Side-chain replacements in a minibinder against a DUF2314 domain-containing protein

The target was a DUF2314 domain-containing protein from the PVC group.

Target sequence: MAESQSPVNPETDAPTAEAKQAALFKQFEKTLTNAEMTGQFTIVGKEVPPIKESYTIHSVKKMSQSDYWVFTARIKYGKKDITLPMPLQVKWAGNKPVIYLNNVTIPGLGTFSSYTVIDGDKYAGTWQHGDVGGHMFGTITPSRQKASAPKAE

Starting binder sequence: DDKDSLELIAKNLKKLAEEYIKWFEEQFKTGKGDKDSLLEQLKSAKDTFKTLVQLFKEEKEKGKDDFVFDEDYLKFFDNIFKKFEKLFKKNQ

Predicted complex (target, then binder):
């Protein structure tokens, strides 16, 4: 059996681990900047067809502490249209992020948990609200409210 | 506006926190709905703001942002957290 040790120098020709991580974080931000997550969710224990859903994400920003990111989402509730920042942990299974939404409260709607993997332009995961929960899945596309060039302040 | 900078998020957080306090005050005044649920939401909202403020403070301490989180910002949120605590105690 040939020796597995190699004098391989791919690190001199390949991105460093830090550069690879930075690229992943940048792509994750790009995917979820002004993005619409559109899909369906199920309710475990109910024999109903999956129910349509849609979420708008304005931005995600990596924080220094641990694996926290600040997600900024648009929430329309009644006559209110608010921008809600949420401190969420994102854990990485290789190059695939898993978003940990743990007991996040939206006033008037309740407290939710969700563990969702992002794979390119697709998402899939679980959700929980009190004693009710299920699966959620769909696609991620640019939000139609987002125009083009950024504007300077 | 073309940047979702942490500084802009932090500035807007002050207004959001005041809107949350006002909303909870109105809900408790009307006496409608599930009081235990409102108290749970109030505590979770306070914890969310505390986590955000702590995350932003840590960014400042690591030199990533200018001192947007000066003593006035921290004092503002100390008052916000006292208001959350007062609402919780008053309605439990």
């Amino acid at each position: 059996m040939a020796e597995s040790q190699s004098p391989v120098n791919p690190e001199t020709d390949a991105p460093t681990a830090e550069a690879k991580q930075a690229a992943l974080f940048k792509q994750f931000e790009k995917t979820l900047t002004n993005a619409e997550m559109t899909g369906q969710f199920t309710i475990v224990g109910k024999e109903v067809p999956p129910i349509k859903e849609s979420y708008t994400i304005h931005s995600v920003k990596k924080m220094s502490q641990s694996d926290y990111w600040v997600f900024t989402a648009r929430i329309k509730y009644g006559k209110k249209d608010i921008t809600l920042p949420m401190p969420l942990q994102v854990k990485w299974a290789g190059n695939k992020p898993v978003i940990y939404l743990n007991n996040v409260t939206i006033p008037g709607l309740g407290t939710f948990s969700s563990y969702t993997v992002i794979d390119g332009d697709k998402y899939a995961g679980t959700w929980q609200h009190g004693d009710v929960g299920g699966h959620m899945f769909g696609t991620i596309t640019p939000s139609r409210q987002k125009a083009s060039a950024p504007k300077a302040e | 506006d073309d940047k979702d900078s942490l500084e802009l998020i932090a500035k807007n957080l002050k207004k959001l926190a005041e809107e949350y306090i006002k909303w909870f005050e109105e809900q408790f005044k009307t006496g409608k709905g599930d009081k235990d649920s409102l108290l749970e939401q109030l505590k979770s909202a306070k914890d969310t703001f505390k986590t955000l403020v702590q995350l932003f403070k840590e960014e400042k301490e690591k030199g990533k942002d200018d001192f947007v989180f000066d003593e006035d910002y921290l004092k503002f949120f100390d008052n916000i957290f006292k208001k959350f605590e007062k609402l919780f105690k008053k309605n439990q």

All structures and effects described here came from a structure prediction model, and real binding may differ.

Round 1. The starting binder, which served as the template, was changed from D to K at position 4 and Q to N at position 41. The variant was predicted to bind far more weakly. In the template, D4 on the first helix lay against target S59, and Q41 on the second against target T105. The variant had no reliable placement on the target, so the charge reversal and the shorter amide were both possible causes.

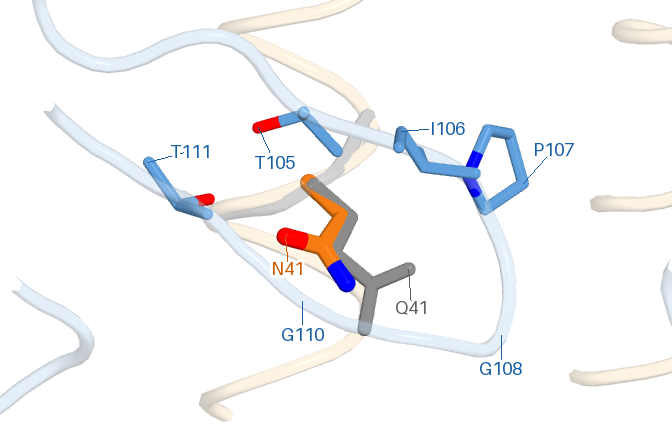
Q to N at position 41 near target T105 and P107, overlaid on the template's pose, with the old side chain gray, the new one orange and target residues blue. Each close-up shows one of several predicted models, with close polar atoms joined by dashes; the discussion ignores those that don't recur across predictions.

Round 2. Replacing E with S at position 59 and K with R at position 64 gave a much lower ranking. Binder E59 had rested against target M63 and S64, hydrogen bonding to S64 at its backbone and side chain, whereas binder K64 sat in a loop without lasting target contact. Serine may have been too short to reach S64, although the variant's binding mode was too uncertain to tell.

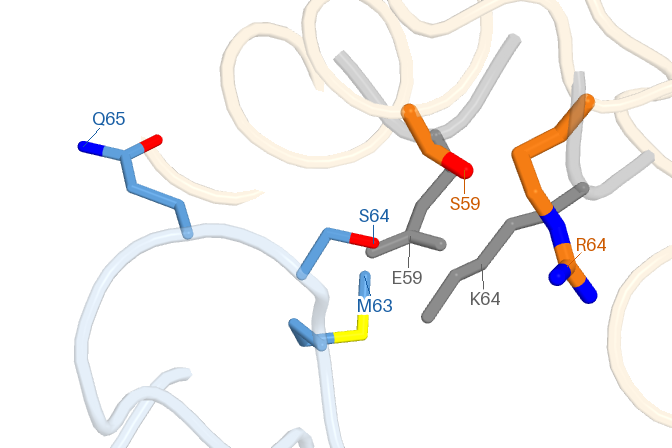
E to S at position 59 and K to R at position 64 near target M63, S64 and Q65, overlaid on the template's pose.

Round 3. With D to Y at position 1 and L to Y at position 52, the binder ranked far below the template. D1 had made no persistent contact, but L52 had packed against the nonpolar target residues V70 and P87. No dependable complex emerged, perhaps because a rigid ring tipped with a hydroxyl fitted that patch poorly.

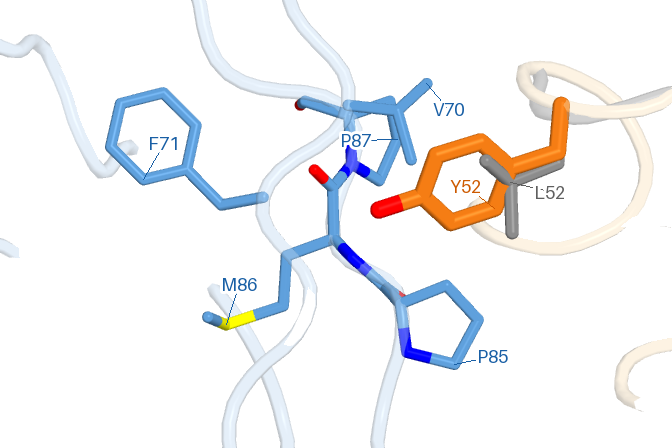
L to Y at position 52 near target V70, P85 and P87, overlaid on the template's pose.

Round 4. The replacements I to N at position 9 and L to W at position 52 greatly weakened predicted binding. Asparagine put a polar group where I9 had met target P85, and tryptophan added still more bulk than tyrosine beside target V70 and P87. Either could have disturbed the hydrophobic packing, and the model did not place the variant reliably.

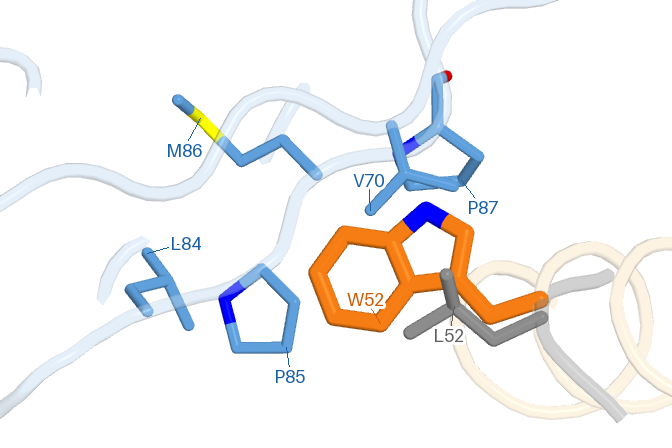
L to W at position 52 near target V70, P85 and P87, overlaid on the template's pose.

Round 5. A variant with W to I at position 23 and S to T at position 44 ranked about level with the template. W23 had covered target P107 and G108, while I23 touched P107 and K80. Binder F24, Q27 and A45 gained contacts with target P107, G108 and T105, respectively. S44 had hydrogen bonded to target T105 and the N103 backbone, but T44 only leaned on N103. Gains and losses may have cancelled, and the template was kept.

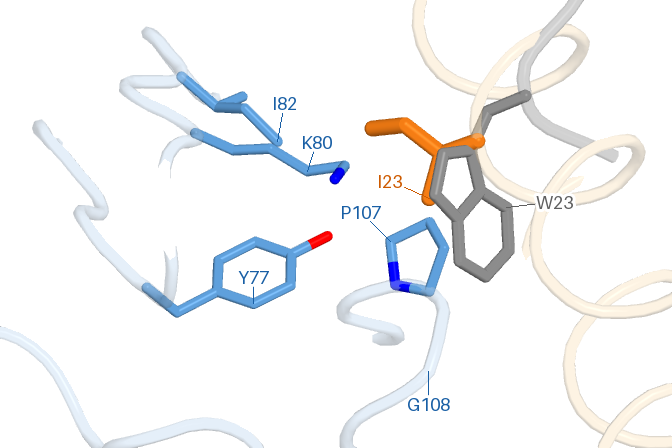
W to I at position 23 near target K80, P107 and G108.

Round 6. Predicted binding became much weaker with L to F at position 16 and Q to H at position 41. Binder L16 had lain against target P85, and Q41 against target T105. Each replacement exchanged a flexible side chain for a flat ring, which may have fitted less well, but no trustworthy pose was available to show this.

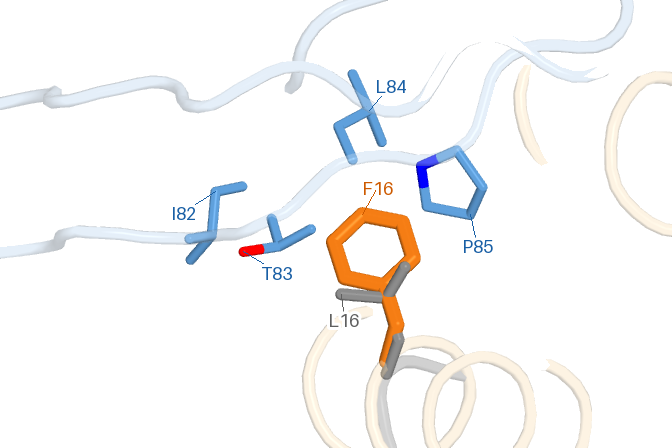
L to F at position 16 near target T83, L84 and P85, overlaid on the template's pose.

Round 7. The pair D to V at position 1 and L to I at position 6 ranked far lower. Position 1 had no stable target contact before or after. L6 had packed against target K61 and M63, and I6 held on to neither. Isoleucine branches closer to the backbone and is less favorable in helices than leucine, which may explain why so conservative a replacement lost these contacts.

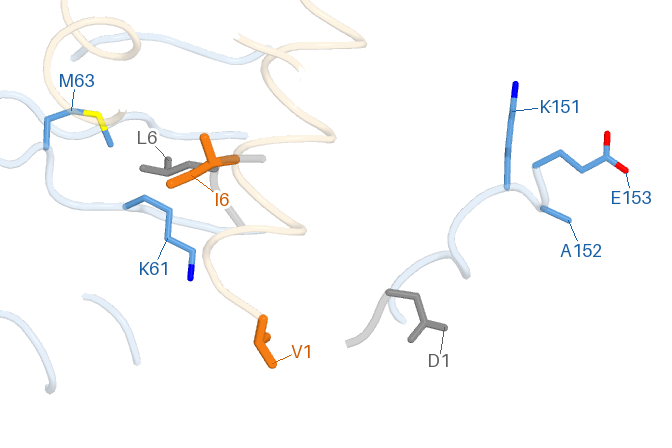
L to I at position 6 and D to V at position 1, with target K61, M63 and K151 to E153.

Round 8. After D to E at position 4 and L to I at position 55, the binder was expected to bind far more weakly. Binder D4 had touched target S59, and L55 had nestled among target M63, Q65 and Y68. Charge and hydrophobicity were preserved, so side-chain shape or length was the likely issue, though the new contacts could not be established.

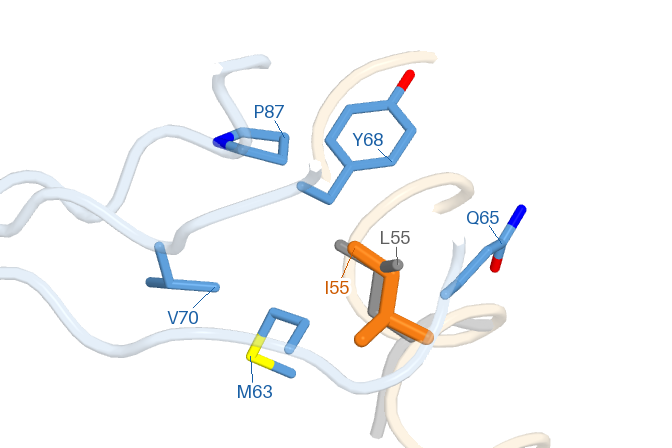
L to I at position 55 near target M63, Q65 and Y68, overlaid on the template's pose.

Round 9. A steep fall in rank followed L to Y at position 55 and E to I at position 58. Tyrosine brought a larger side chain to the site lined by target M63, Q65 and Y68, while isoleucine removed a charge where E58 had only grazed target Q65. The variant's position on the target was uncertain. Together with round 8, this suggested that the site suited leucine's shape, although neither round changed L55 alone.

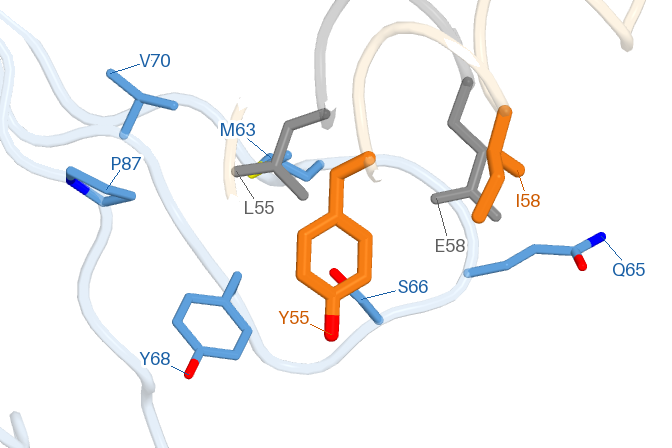
L to Y at position 55 and E to I at position 58 near target M63, Q65 and Y68.

Round 10. The binder carrying L to F at position 13 and Q to F at position 41 was predicted to bind much more weakly. L13 had just brushed target P85, and Q41 had lain on target T105. The added aromatic bulk yielded no convincing complex, possibly because it crowded the interface or the binder's own helices.

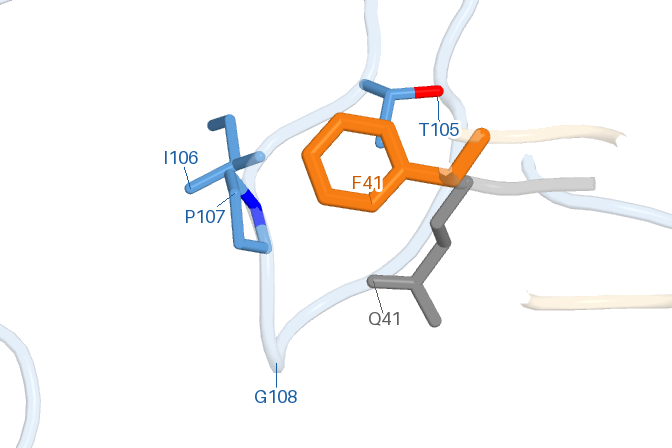
Q to F at position 41 near target T105, P107 and G108, overlaid on the template's pose.

Round 11. Changing D to E at position 1 and F to D at position 56 lowered the ranking sharply. D1 had no regular partner on the target, whereas F56 had packed on target M63. Aromatic rings pair well with methionine, and a short, charged aspartate would give up that nonpolar contact. This was the likelier cause, but the variant's pose was unresolved.

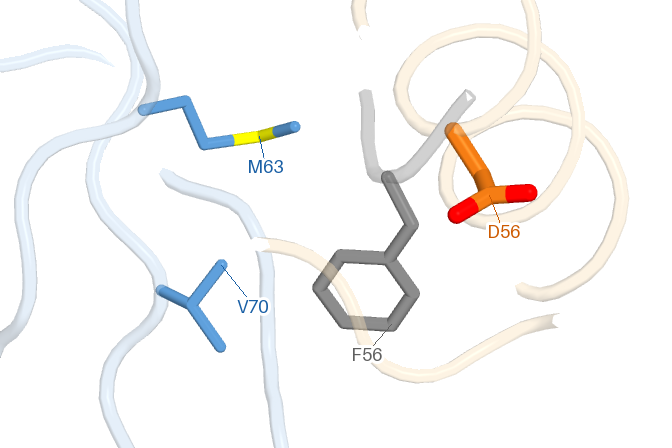
F to D at position 56 near target M63 and V70.

Round 12. With W to I at position 23 and T to N at position 48, the binder was predicted to bind more tightly. As in round 5, I23 touched target K80 and P107, and binder F24, Q27 and A45 joined the interface. T48 had packed on target P87, whereas N48 hydrogen bonded to the target backbone at N103 and T105, a role suited to an amide. Since I23 had brought no net gain alongside T44, the difference could reflect N48, the retention of S44, or both. This variant became the template.

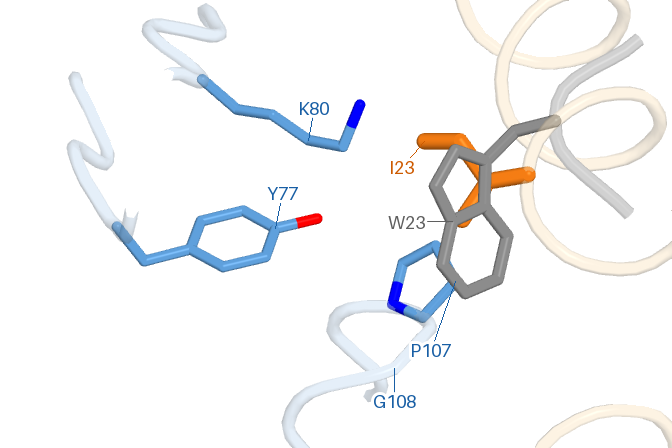
W to I at position 23 near target Y77, K80, P107 and G108.

Round 13. The replacements K to L at position 3 and S to A at position 44 ranked below the new template. K3 had had only a glancing contact with target H58, and L3 had no consistent one. Lacking a hydroxyl, A44 gave up the hydrogen bonds to target N103 and T105 and merely skimmed that surface, a plausible reason for the decline. Binder N12 also gained contact with target T83, while L16 left target P85.

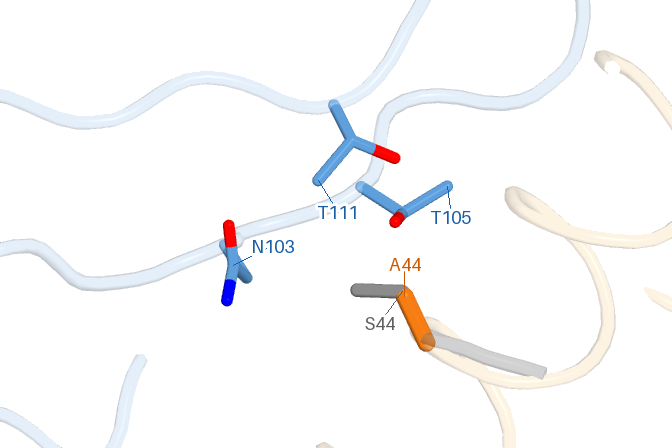
S to A at position 44 near target N103, T105 and T111.

Round 14. Weaker binding was predicted for I to R at position 23 together with E to K at position 58. R23 kept the contacts with target K80 and P107 and added a hydrogen bond to target Y77, but brought its positive charge close to that of K80. K58 touched target Q65, as E58 did in this template. Charge repulsion may have outweighed the additions, which included binder L6 on target V70 and Y20 on target L84.

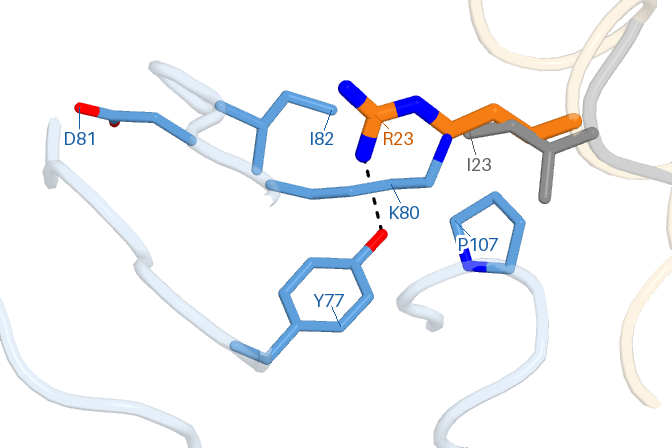
I to R at position 23 near target Y77, K80 and P107.

Round 15. Combining T to S at position 51 with L to A at position 52 dropped the binder far below the template. T51 had packed on target Y68 and P87, and L52 on target V70, P85 and P87. Trimming both probably left this surface underfilled, although no reliable complex was obtained. Position 52 had now fared badly with larger and smaller residues, always alongside another replacement.

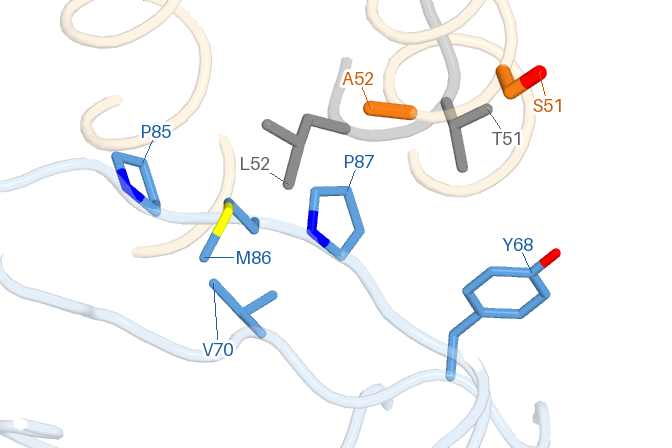
L to A at position 52 and T to S at position 51 near target Y68, V70, P85 and P87.

Round 16. The variant with Q to Y at position 41 and E to I at position 58 was expected to bind much more weakly. In the template, Q41 touched target T105 and G110 and hydrogen bonded to the G108 backbone, while E58 rested on target Q65. The variant could not be placed with confidence. The poor results with N, H, F and Y at position 41 suggested a need for glutamine's slender reach, but I58 had also appeared in the poorly ranked round 9.

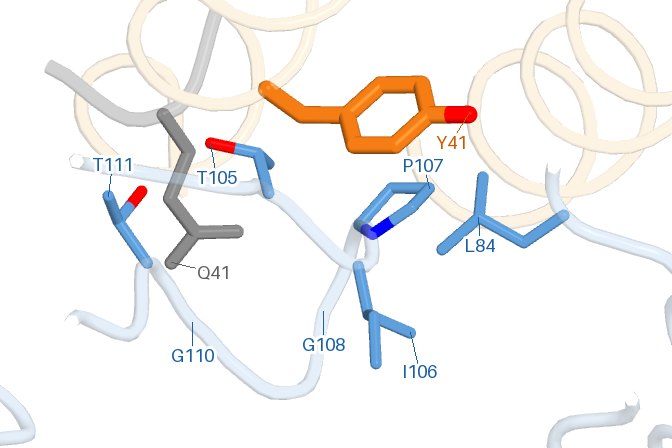
Q to Y at position 41 near target T105, G108 and G110, overlaid on the template's pose.

Round 17. I to L at position 23 and E to D at position 59 together ranked far lower. Local contacts did not explain this: L23 still touched target K80 and P107, and D59 kept the packing on target M63 and S64 and the hydrogen bonds to S64. Elsewhere, binder T51 lost target Y68 and P87, and L52 lost target V70. The shorter aspartate may have held S64 at the cost of shifting the second helix.

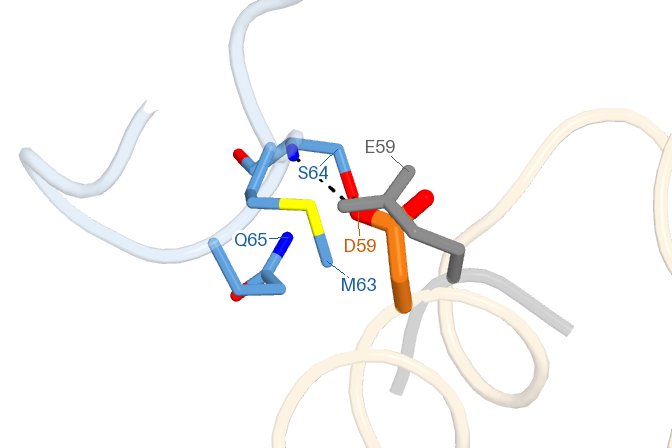
E to D at position 59 near target M63, S64 and Q65.

Round 18. Replacing I with F at position 23 and K with E at position 86 led to tighter predicted binding. F23 left target K80 and lay on P107 and G108, where a flat ring can stack against proline and glycine. Binder Y20 gained packing on target T105, and the Q41 backbone gained a hydrogen bond to it, while the F24 and Q27 contacts and the bond from Q41 to G108 were lost. Position 86, on the third helix, had no sustained target contact with either residue, although an indirect effect of its charge could not be excluded. Both replacements were kept.

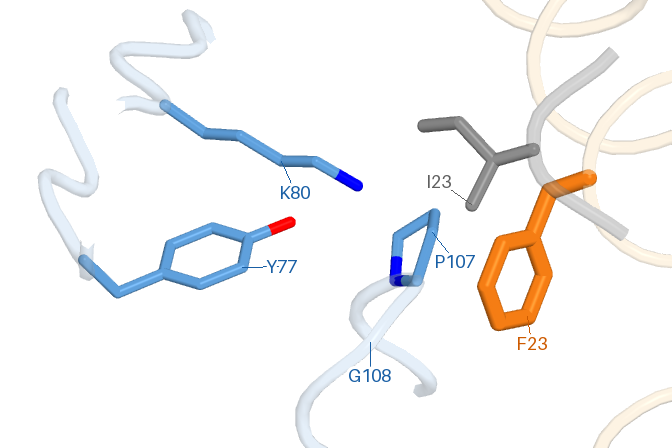
I to F at position 23 near target K80, P107 and G108.

The round 18 variant was the best overall and ranked far above the starting binder, with a confidently modelled interface. It differed from the start by W to F at position 23, T to N at position 48 and K to E at position 86.

Final binder sequence: DDKDSLELIAKNLKKLAEEYIKFFEEQFKTGKGDKDSLLEQLKSAKDNFKTLVQLFKEEKEKGKDDFVFDEDYLKFFDNIFKKFEELFKKNQ

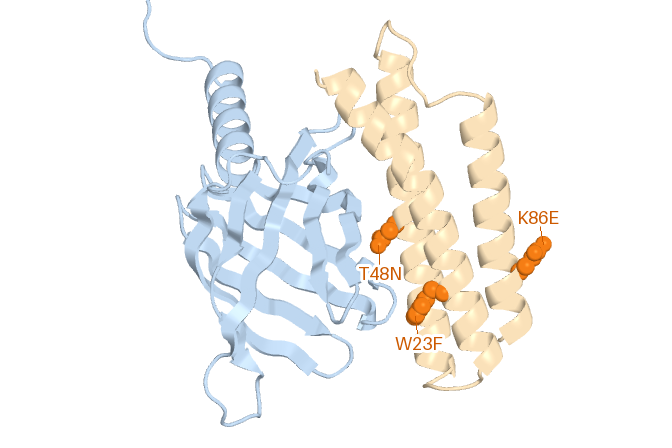
The final complex, with the target pale blue, the binder pale orange and side chains that differ from the start as orange spheres.

The predictions favored closely fitted nonpolar side chains over the target's strands, though every replacement was tested in a pair. On the first helix, binder L6 met target K61 and M63, and I9 and L16 met target P85. On the second, T51, L52 and L55 covered target P87, V70, Y68 and M63, with F56 also on M63. At one end, the long acidic side chain of binder E59 bonded to target S64. At the other, binder Y20, Q41 and A45 gathered around target T105, with Y20 bonding to its backbone, and the best design placed phenylalanine at position 23 over target P107 and G108. Serine at 44 and asparagine at 48 were retained, although their earlier hydrogen bonds were not evident in the final interface.

The predictions disfavored variants that resized binder L52, reshaped L6 or L55, enlarged L13 or L16, put polar groups at 9 or 56, shortened E59, replaced Q41, or brought a positive charge close to target K80.